# A minibinder against a methyltransferase DNA-binding domain

One helical arginine dominated this site on the target, a methylated-DNA-[protein]-cysteine S-methyltransferase DNA binding domain-containing protein from the Patescibacteria group. A 79-residue minibinder surrounded it with acidic, polar and hydrophobic side chains. Nothing was measured in a laboratory; structures and outcomes alike were computed.

Target sequence: MSFFEDVYRVVKEIPQGEIMTYGQVARAIGTRDARRVGQALHANKDRNVPCHRVVFADGSLAPGYAFGGLEEQKKRLVAEGVKFEREKVDLVNSSFVFGESG

Starting binder: DEDESVLEDNDEGLRLWMMMFTAFARKYEAQGVTFTEKHYEQIARITSKYAREIMRTGEVLGTLAKHEAEALEVVKEAQ

Co-folded model of the target and the binder:
């Protein structure tokens, strides 16, 4: 199973209305290399993988979000009920902990 | 090694790295270039080099130009 497929498996677990950070996704796979998570999400062609639910540790959005840029990522997160404080996701109320709810 | 922490444990560095990586890759993918995993690894390594330089020096535009110029060698290999 490839590292990219491991990333997609973890990201698919993020429920609507919740998020993970790049670093959290990396750690869920056993690495600290968040850049490789970014590579995998860039290469993803499956719109059913909710890449828009992956954000930076400070809650800011991905400038290179593959399916329409930062504005589309925000639009999708807002539609899912994710709360923002200005331009950043409210991580206190939105973070998903991988491995507990599957 | 200590330089990797600026891109792994720092949102500003990671954000810069991802902006540089995705902007370059997407530009040439839109022109029909197909990158293998090896090519992506090469682009990522070059991107890390120049993202670290920007984080250290604050020189953005000149360093982005160096990034593009060096990473274009990967595009030539992919064609």
């Amino acid at each position: 199973m490839s590292f990219f497929e491991d990333v997609y498996r973890v990201v698919k677990e993020i429920p609507q209305g919740e998020i993970m950070t790049y670093g959290q996704v990396a750690r869920a796979i056993g690495t600290r290399d968040a850049r490789r998570v970014g590579q995998a999400l860039h290469a993803n062609k499956d719109r059913n993988v909710p890449c828009h639910r992956v954000v930076f540790a400070d809650g800011s959005l991905a400038p290179g979000y593959a399916f329409g840029g930062l504005e589309e990522q925000k639009k999708r997160l807002v539609a899912e009920g994710v709360k923002f404080e200005r331009e950043k996701v409210d991580l206190v109320n939105s973070s998903f902990v991988f491995g507990e709810s599957g | 090694d200590e330089d990797e922490s600026v891109l792994e444990d720092n949102d500003e560095g990671l954000r810069l790295w991802m902006m540089m990586f995705t902007a370059f890759a997407r530009k040439y993918e839109a022109q029909g270039v197909t990158f293998t995993e090896k090519h992506y690894e090469q682009i990522a390594r070059i991107t890390s080099k120049y993202a670290r330089e920007i984080m250290r020096t604050g020189e953005v535009l000149g360093t982005l130009a160096k990034h593009e110029a060096e990473a274009l060698e990967v595009v030539k290999e992919a064609q």

That arginine, R35, met binder E4, L7, L14, W17 and S48. The binder's second helix also reached target Y22, H42 and the loop around F56. Each candidate was built on the current lead, and only improvements were carried forward.

## The third helix, facing target Q39

E41D left the binder's predicted hold tighter than at the start, and was kept. The glutamate had only grazed target Q39, whereas the shorter aspartate hydrogen-bonded to it, probably because its carboxylate was better placed.

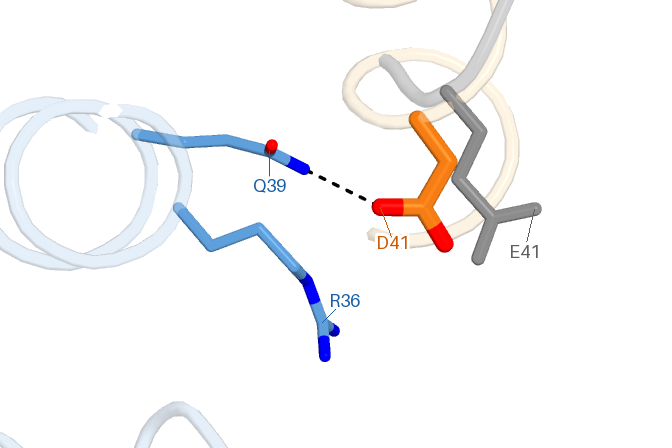
E41D beside target R36 and Q39, with the old side chain gray, the new one orange and target residues blue. Throughout, dashed lines are the polar contacts of just the one model drawn; the discussion ignores those that don't recur across predictions.

With Y40F, predicted affinity stayed level with the current lead. The ring still rested against target H42 and A43, though no longer Q39, suggesting that the hydroxyl added little.

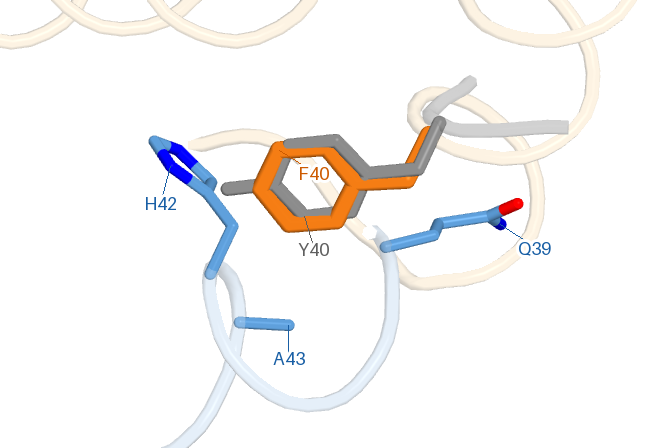
Y40F with target Q39, H42 and A43.

## Around target R35

The candidate combining E4D and E8N was predicted to associate more readily, and became the current lead. Both glutamates had been marginal contacts. In the binder's opening loop, D4 lay against target R35 in a salt bridge. In its first helix, N8 touched target D33 and hydrogen-bonded to R35 and the backbone of A34 and R35. Shorter polar groups seemed to fit here, though neither substitution could be credited alone.

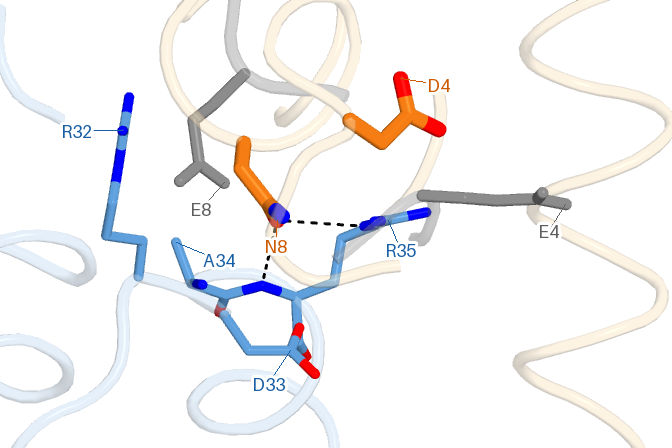
E4D and E8N with target R32, D33, A34 and R35.

Relative to the current lead, D4K with D41L greatly weakened the modelled association. Lysine gave up the salt bridge to target R35 and lay against R32. Leucine lost the bridge to target R36 and the hydrogen bond to Q39, and binder E37 lost its own bridge to R36. Removing acids from so basic a surface was the likely cost, but the two effects could not be separated.

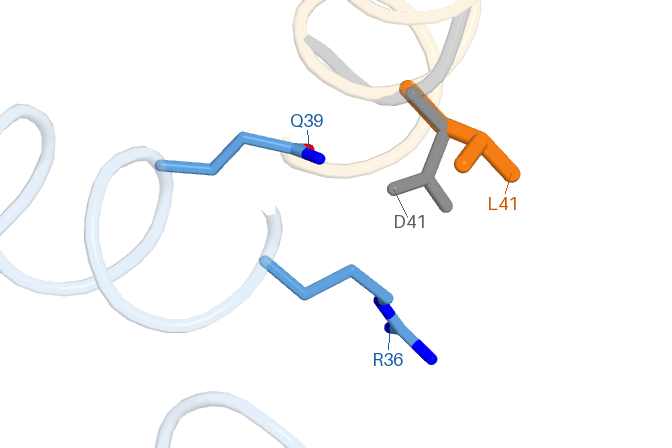
D41L with target R36 and Q39.

L14V, in the second helix, left the predicted hold much looser. Leucine had nestled among target Y22, A34, R35 and F56; valine reached only F56. Binder N8 also lost its bonds to the target backbone, suggesting that an underfilled pocket unsettled its surroundings.

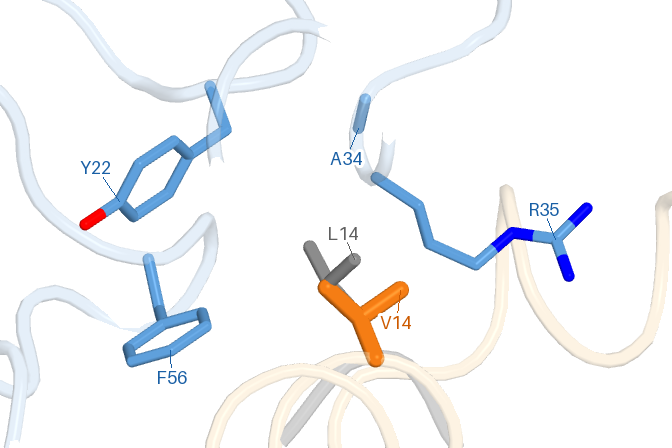
L14V with target Y22, A34, R35 and F56.

Computed affinity was retained with L7E, in the first helix. Leucine had leaned on target R35, which glutamate scarcely reached. Binder D4's salt bridge and N8's bonds to the target backbone also disappeared, so the contacts did not explain the tolerance.

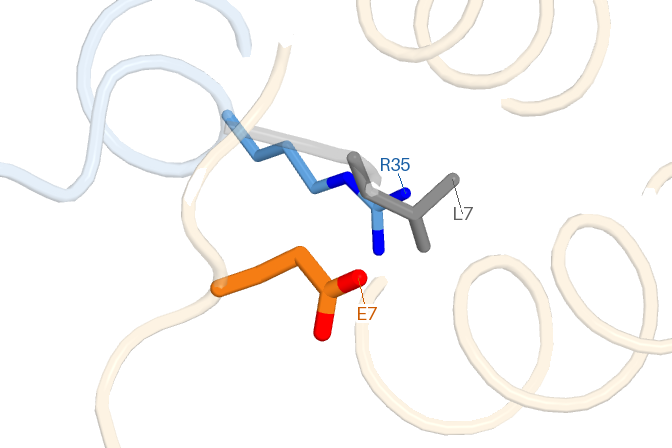
L7E near target R35, with the old binder overlaid on the new pose.

## The second helix and its flanks

The R15P candidate was predicted to associate less readily than the current lead. Arginine had formed a salt bridge with target D58 and a hydrogen bond with S60; proline kept only the contact with F56. Several contacts around target R35 went too, and proline may have strained the helix.

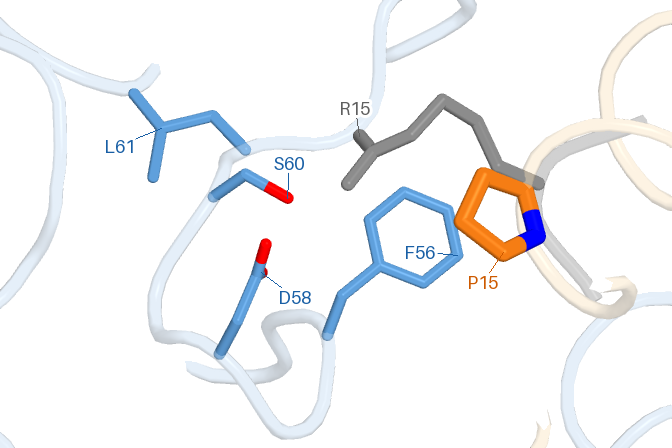
R15P with target F56, D58, S60 and L61.

D11N did not appreciably alter the modelled association. Aspartate had bonded to the backbone of target A57 and D58 despite D58's like charge. Asparagine removed that repulsion and bonded to D58's side chain instead, but binder R15 lost its salt bridge. Gains and losses plausibly cancelled.

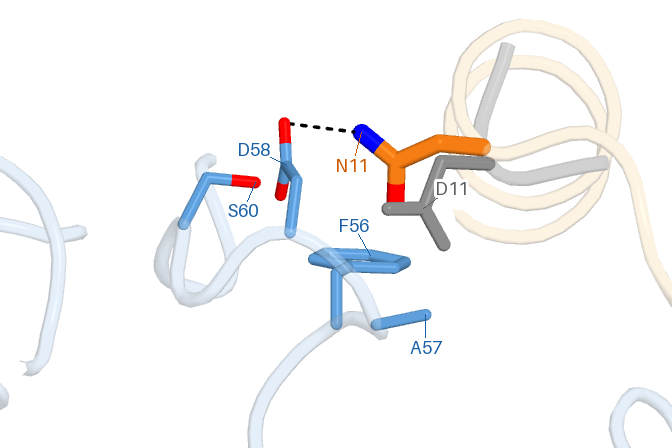
D11N with target F56, A57, D58 and S60.

A25S left the predicted hold as it was. Both small side chains sat against target H42, and the added hydroxyl found no hydrogen-bond partner on the target.

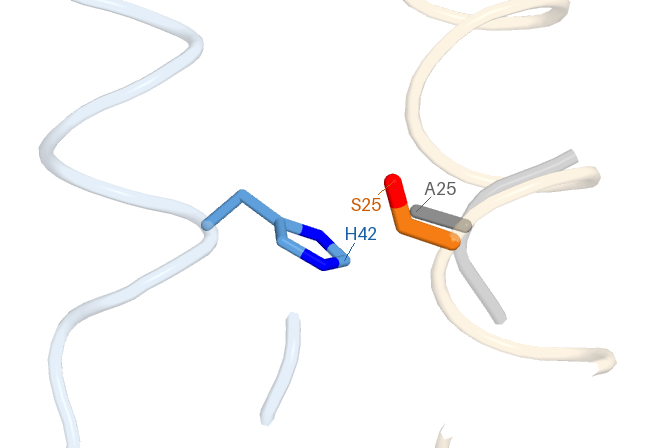
A25S with target H42.

Predicted affinity fell sharply with L14R. Like valine, arginine kept target F56 but lost Y22, A34 and R35, and binder N8 again released the target backbone. A positive charge near R35 probably hurt, but both replacements pointed to a need for leucine's shape.

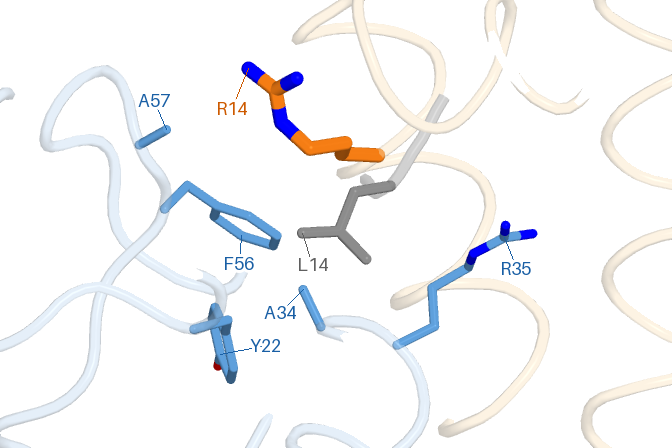
L14R with target Y22, A34, R35, F56 and A57.

The R15M candidate was expected to associate less readily. Methionine preserved the contact with target F56 but lost the bonds to D58 and S60. Since methionine suits helices, this implicated arginine's polar head.

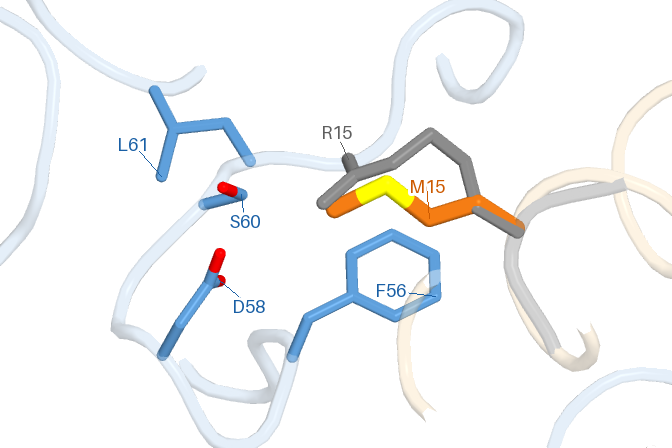
R15M with target F56, D58, S60 and L61.

Relative to the current lead, E2D in the opening loop made no real difference to the predicted association. Aspartate kept the hydrogen bond to target T31 and added bonds to the backbone of R32 and D33, while binder A44 slipped off target Q39. Extra contacts from a probably mobile terminus may be worth little.

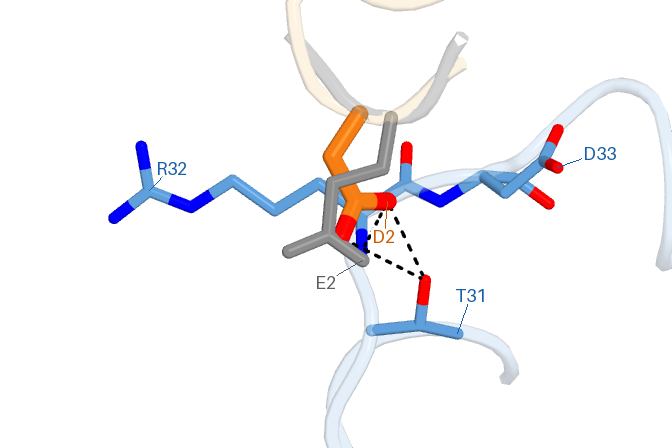
E2D with target T31, R32 and D33.

R15E left the modelled hold looser. Glutamate still touched target F56, but lost the S60 bond and set a negative charge beside D58; binder M19 also parted from target P63. Losing the D58 and S60 interactions was common to every replacement here, making it the likeliest cause.

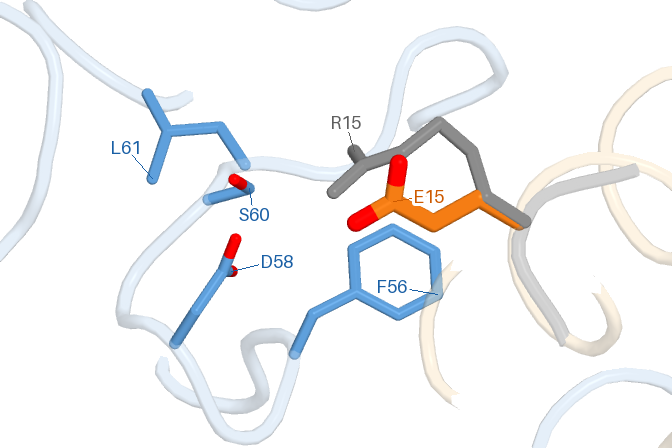
R15E with target F56, D58, S60 and L61.

## The target's central helix and the rim

Predicted affinity improved with A44G, which joined the current lead. In the third helix, alanine had pressed against target Q39, whereas glycine hardly met it. Removing the methyl may have relieved crowding, but the contacts alone did not explain the gain.

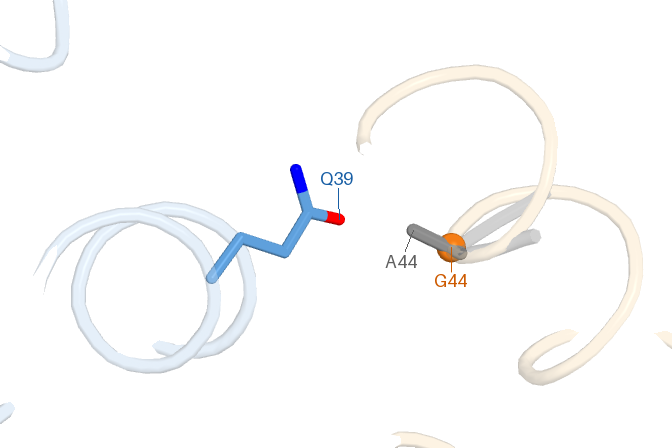
A44G with target Q39.

The candidate pairing E2D with L7F was predicted to associate as readily as the current lead. This time D2 made no stable contact, giving up target T31 and D33, while phenylalanine took leucine's place against R35. Binder D9 gained a salt bridge to target R27 as other terminal contacts fell away, perhaps an even exchange.

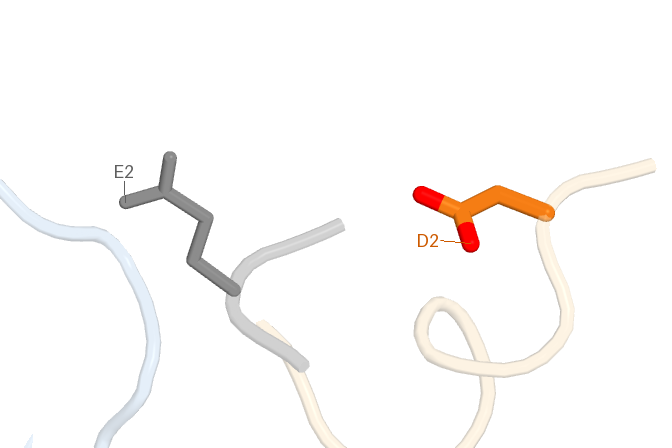
E2D, with the old binder overlaid on the new pose and no target residue near enough to draw.

Relative to the current lead, M18W in the second helix weakened the computed association. Methionine had lain against target Y22 and F56. Tryptophan kept F56 and reached G38, A62 and P63, but lost Y22, and binder N8 lost its bond to the backbone of target R35. The bulky ring probably disturbed the fit despite touching more surface.

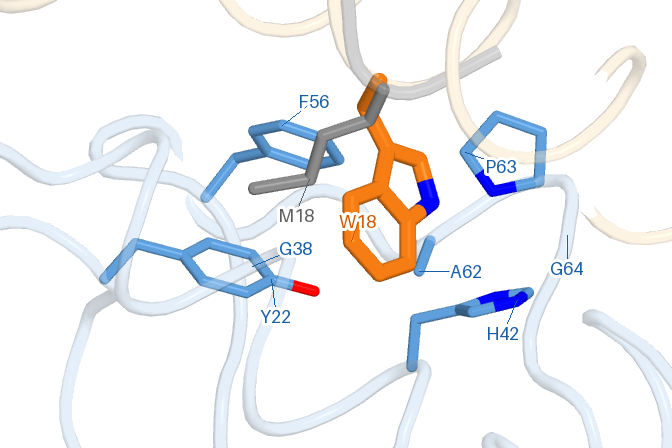
M18W with target Y22, G38, F56, A62 and P63.

R26N, further along that helix, left the predicted hold unchanged. Arginine had hydrogen-bonded to the backbone of target G64, while asparagine merely brushed H42. That peripheral bond appeared dispensable.

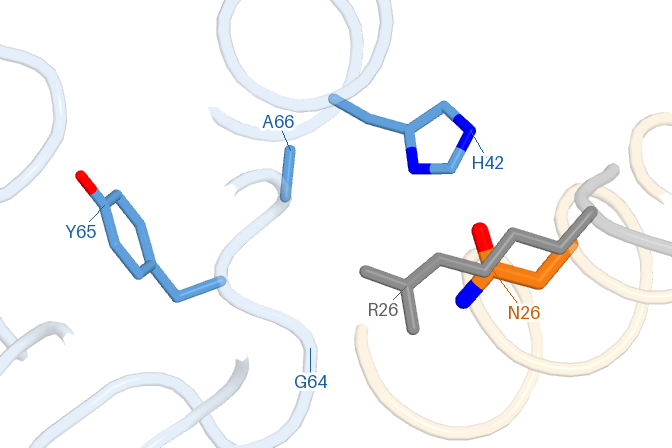
R26N with target H42, G64, Y65 and A66.

Modelled affinity was retained with W17Y. Tryptophan had covered target R35 and Q39; tyrosine stayed against R35 and hydrogen-bonded to Q39, while binder D41 lost its own Q39 bond. Either aromatic ring seemed adequate.

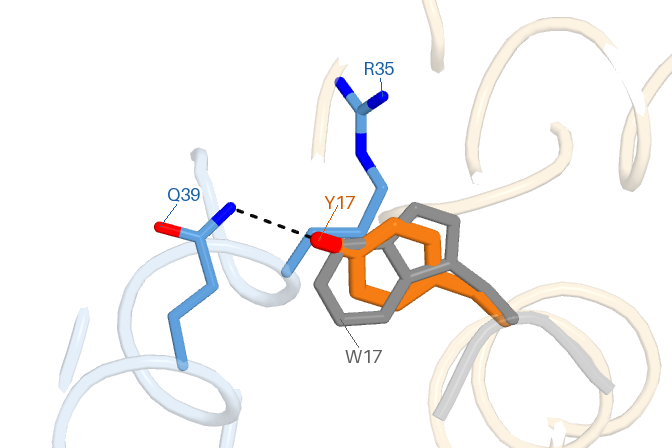
W17Y with target R35 and Q39.

The candidate carrying D11L and E37Y was expected to associate about as readily as the current lead. Leucine shed both the backbone bonds and the charge repulsion at target D58, resting against it and F56. In the third helix, tyrosine kept glutamate's contact with target F4 but lost the S2 hydrogen bond and R36 salt bridge. Opposing effects could have been hidden within the pair.

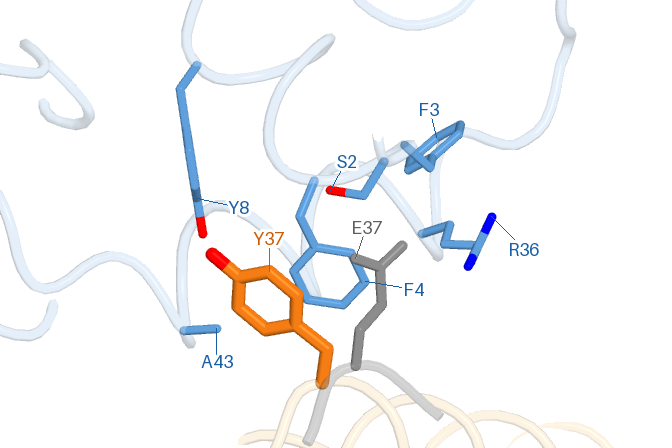
E37Y with target S2, F4, R36 and their neighbours.

## The whole interface

The best design carried E4D, E8N, E41D and A44G, and was predicted to bind far better than the start.

Final binder: DEDDSVLNDNDEGLRLWMMMFTAFARKYEAQGVTFTEKHYDQIGRITSKYAREIMRTGEVLGTLAKHEAEALEVVKEAQ

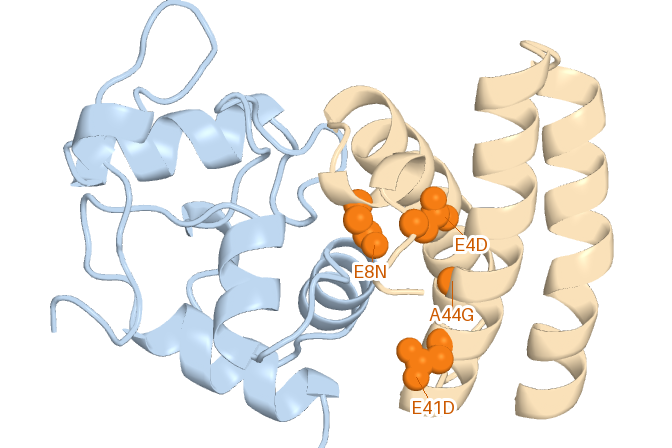
The final complex, with the target pale blue, the binder pale orange and side chains that differ from the start as orange spheres.

The predictions favored a closely fitted second helix: leucine at binder position 14 among target Y22, A34, R35 and F56, flexible methionine at 18, and arginine at 15 to engage target D58 and S60. Around that core they favored short polar side chains, with binder D4 and N8 together at target R35, and binder D41 at target R36 and Q39. Glycine was preferred to alanine at binder position 44.

Binder positions 2, 7, 11, 17, 25, 26, 37 and 40 tolerated what was tried without predicted gain, although 17 and 40 were only ever aromatic and 37 changed only in a pair. The models argued against a smaller or charged residue at 14, a bulky ring at 18, losing the arginine at 15, and stripping both acids from 4 and 41, where they faced the target's arginines.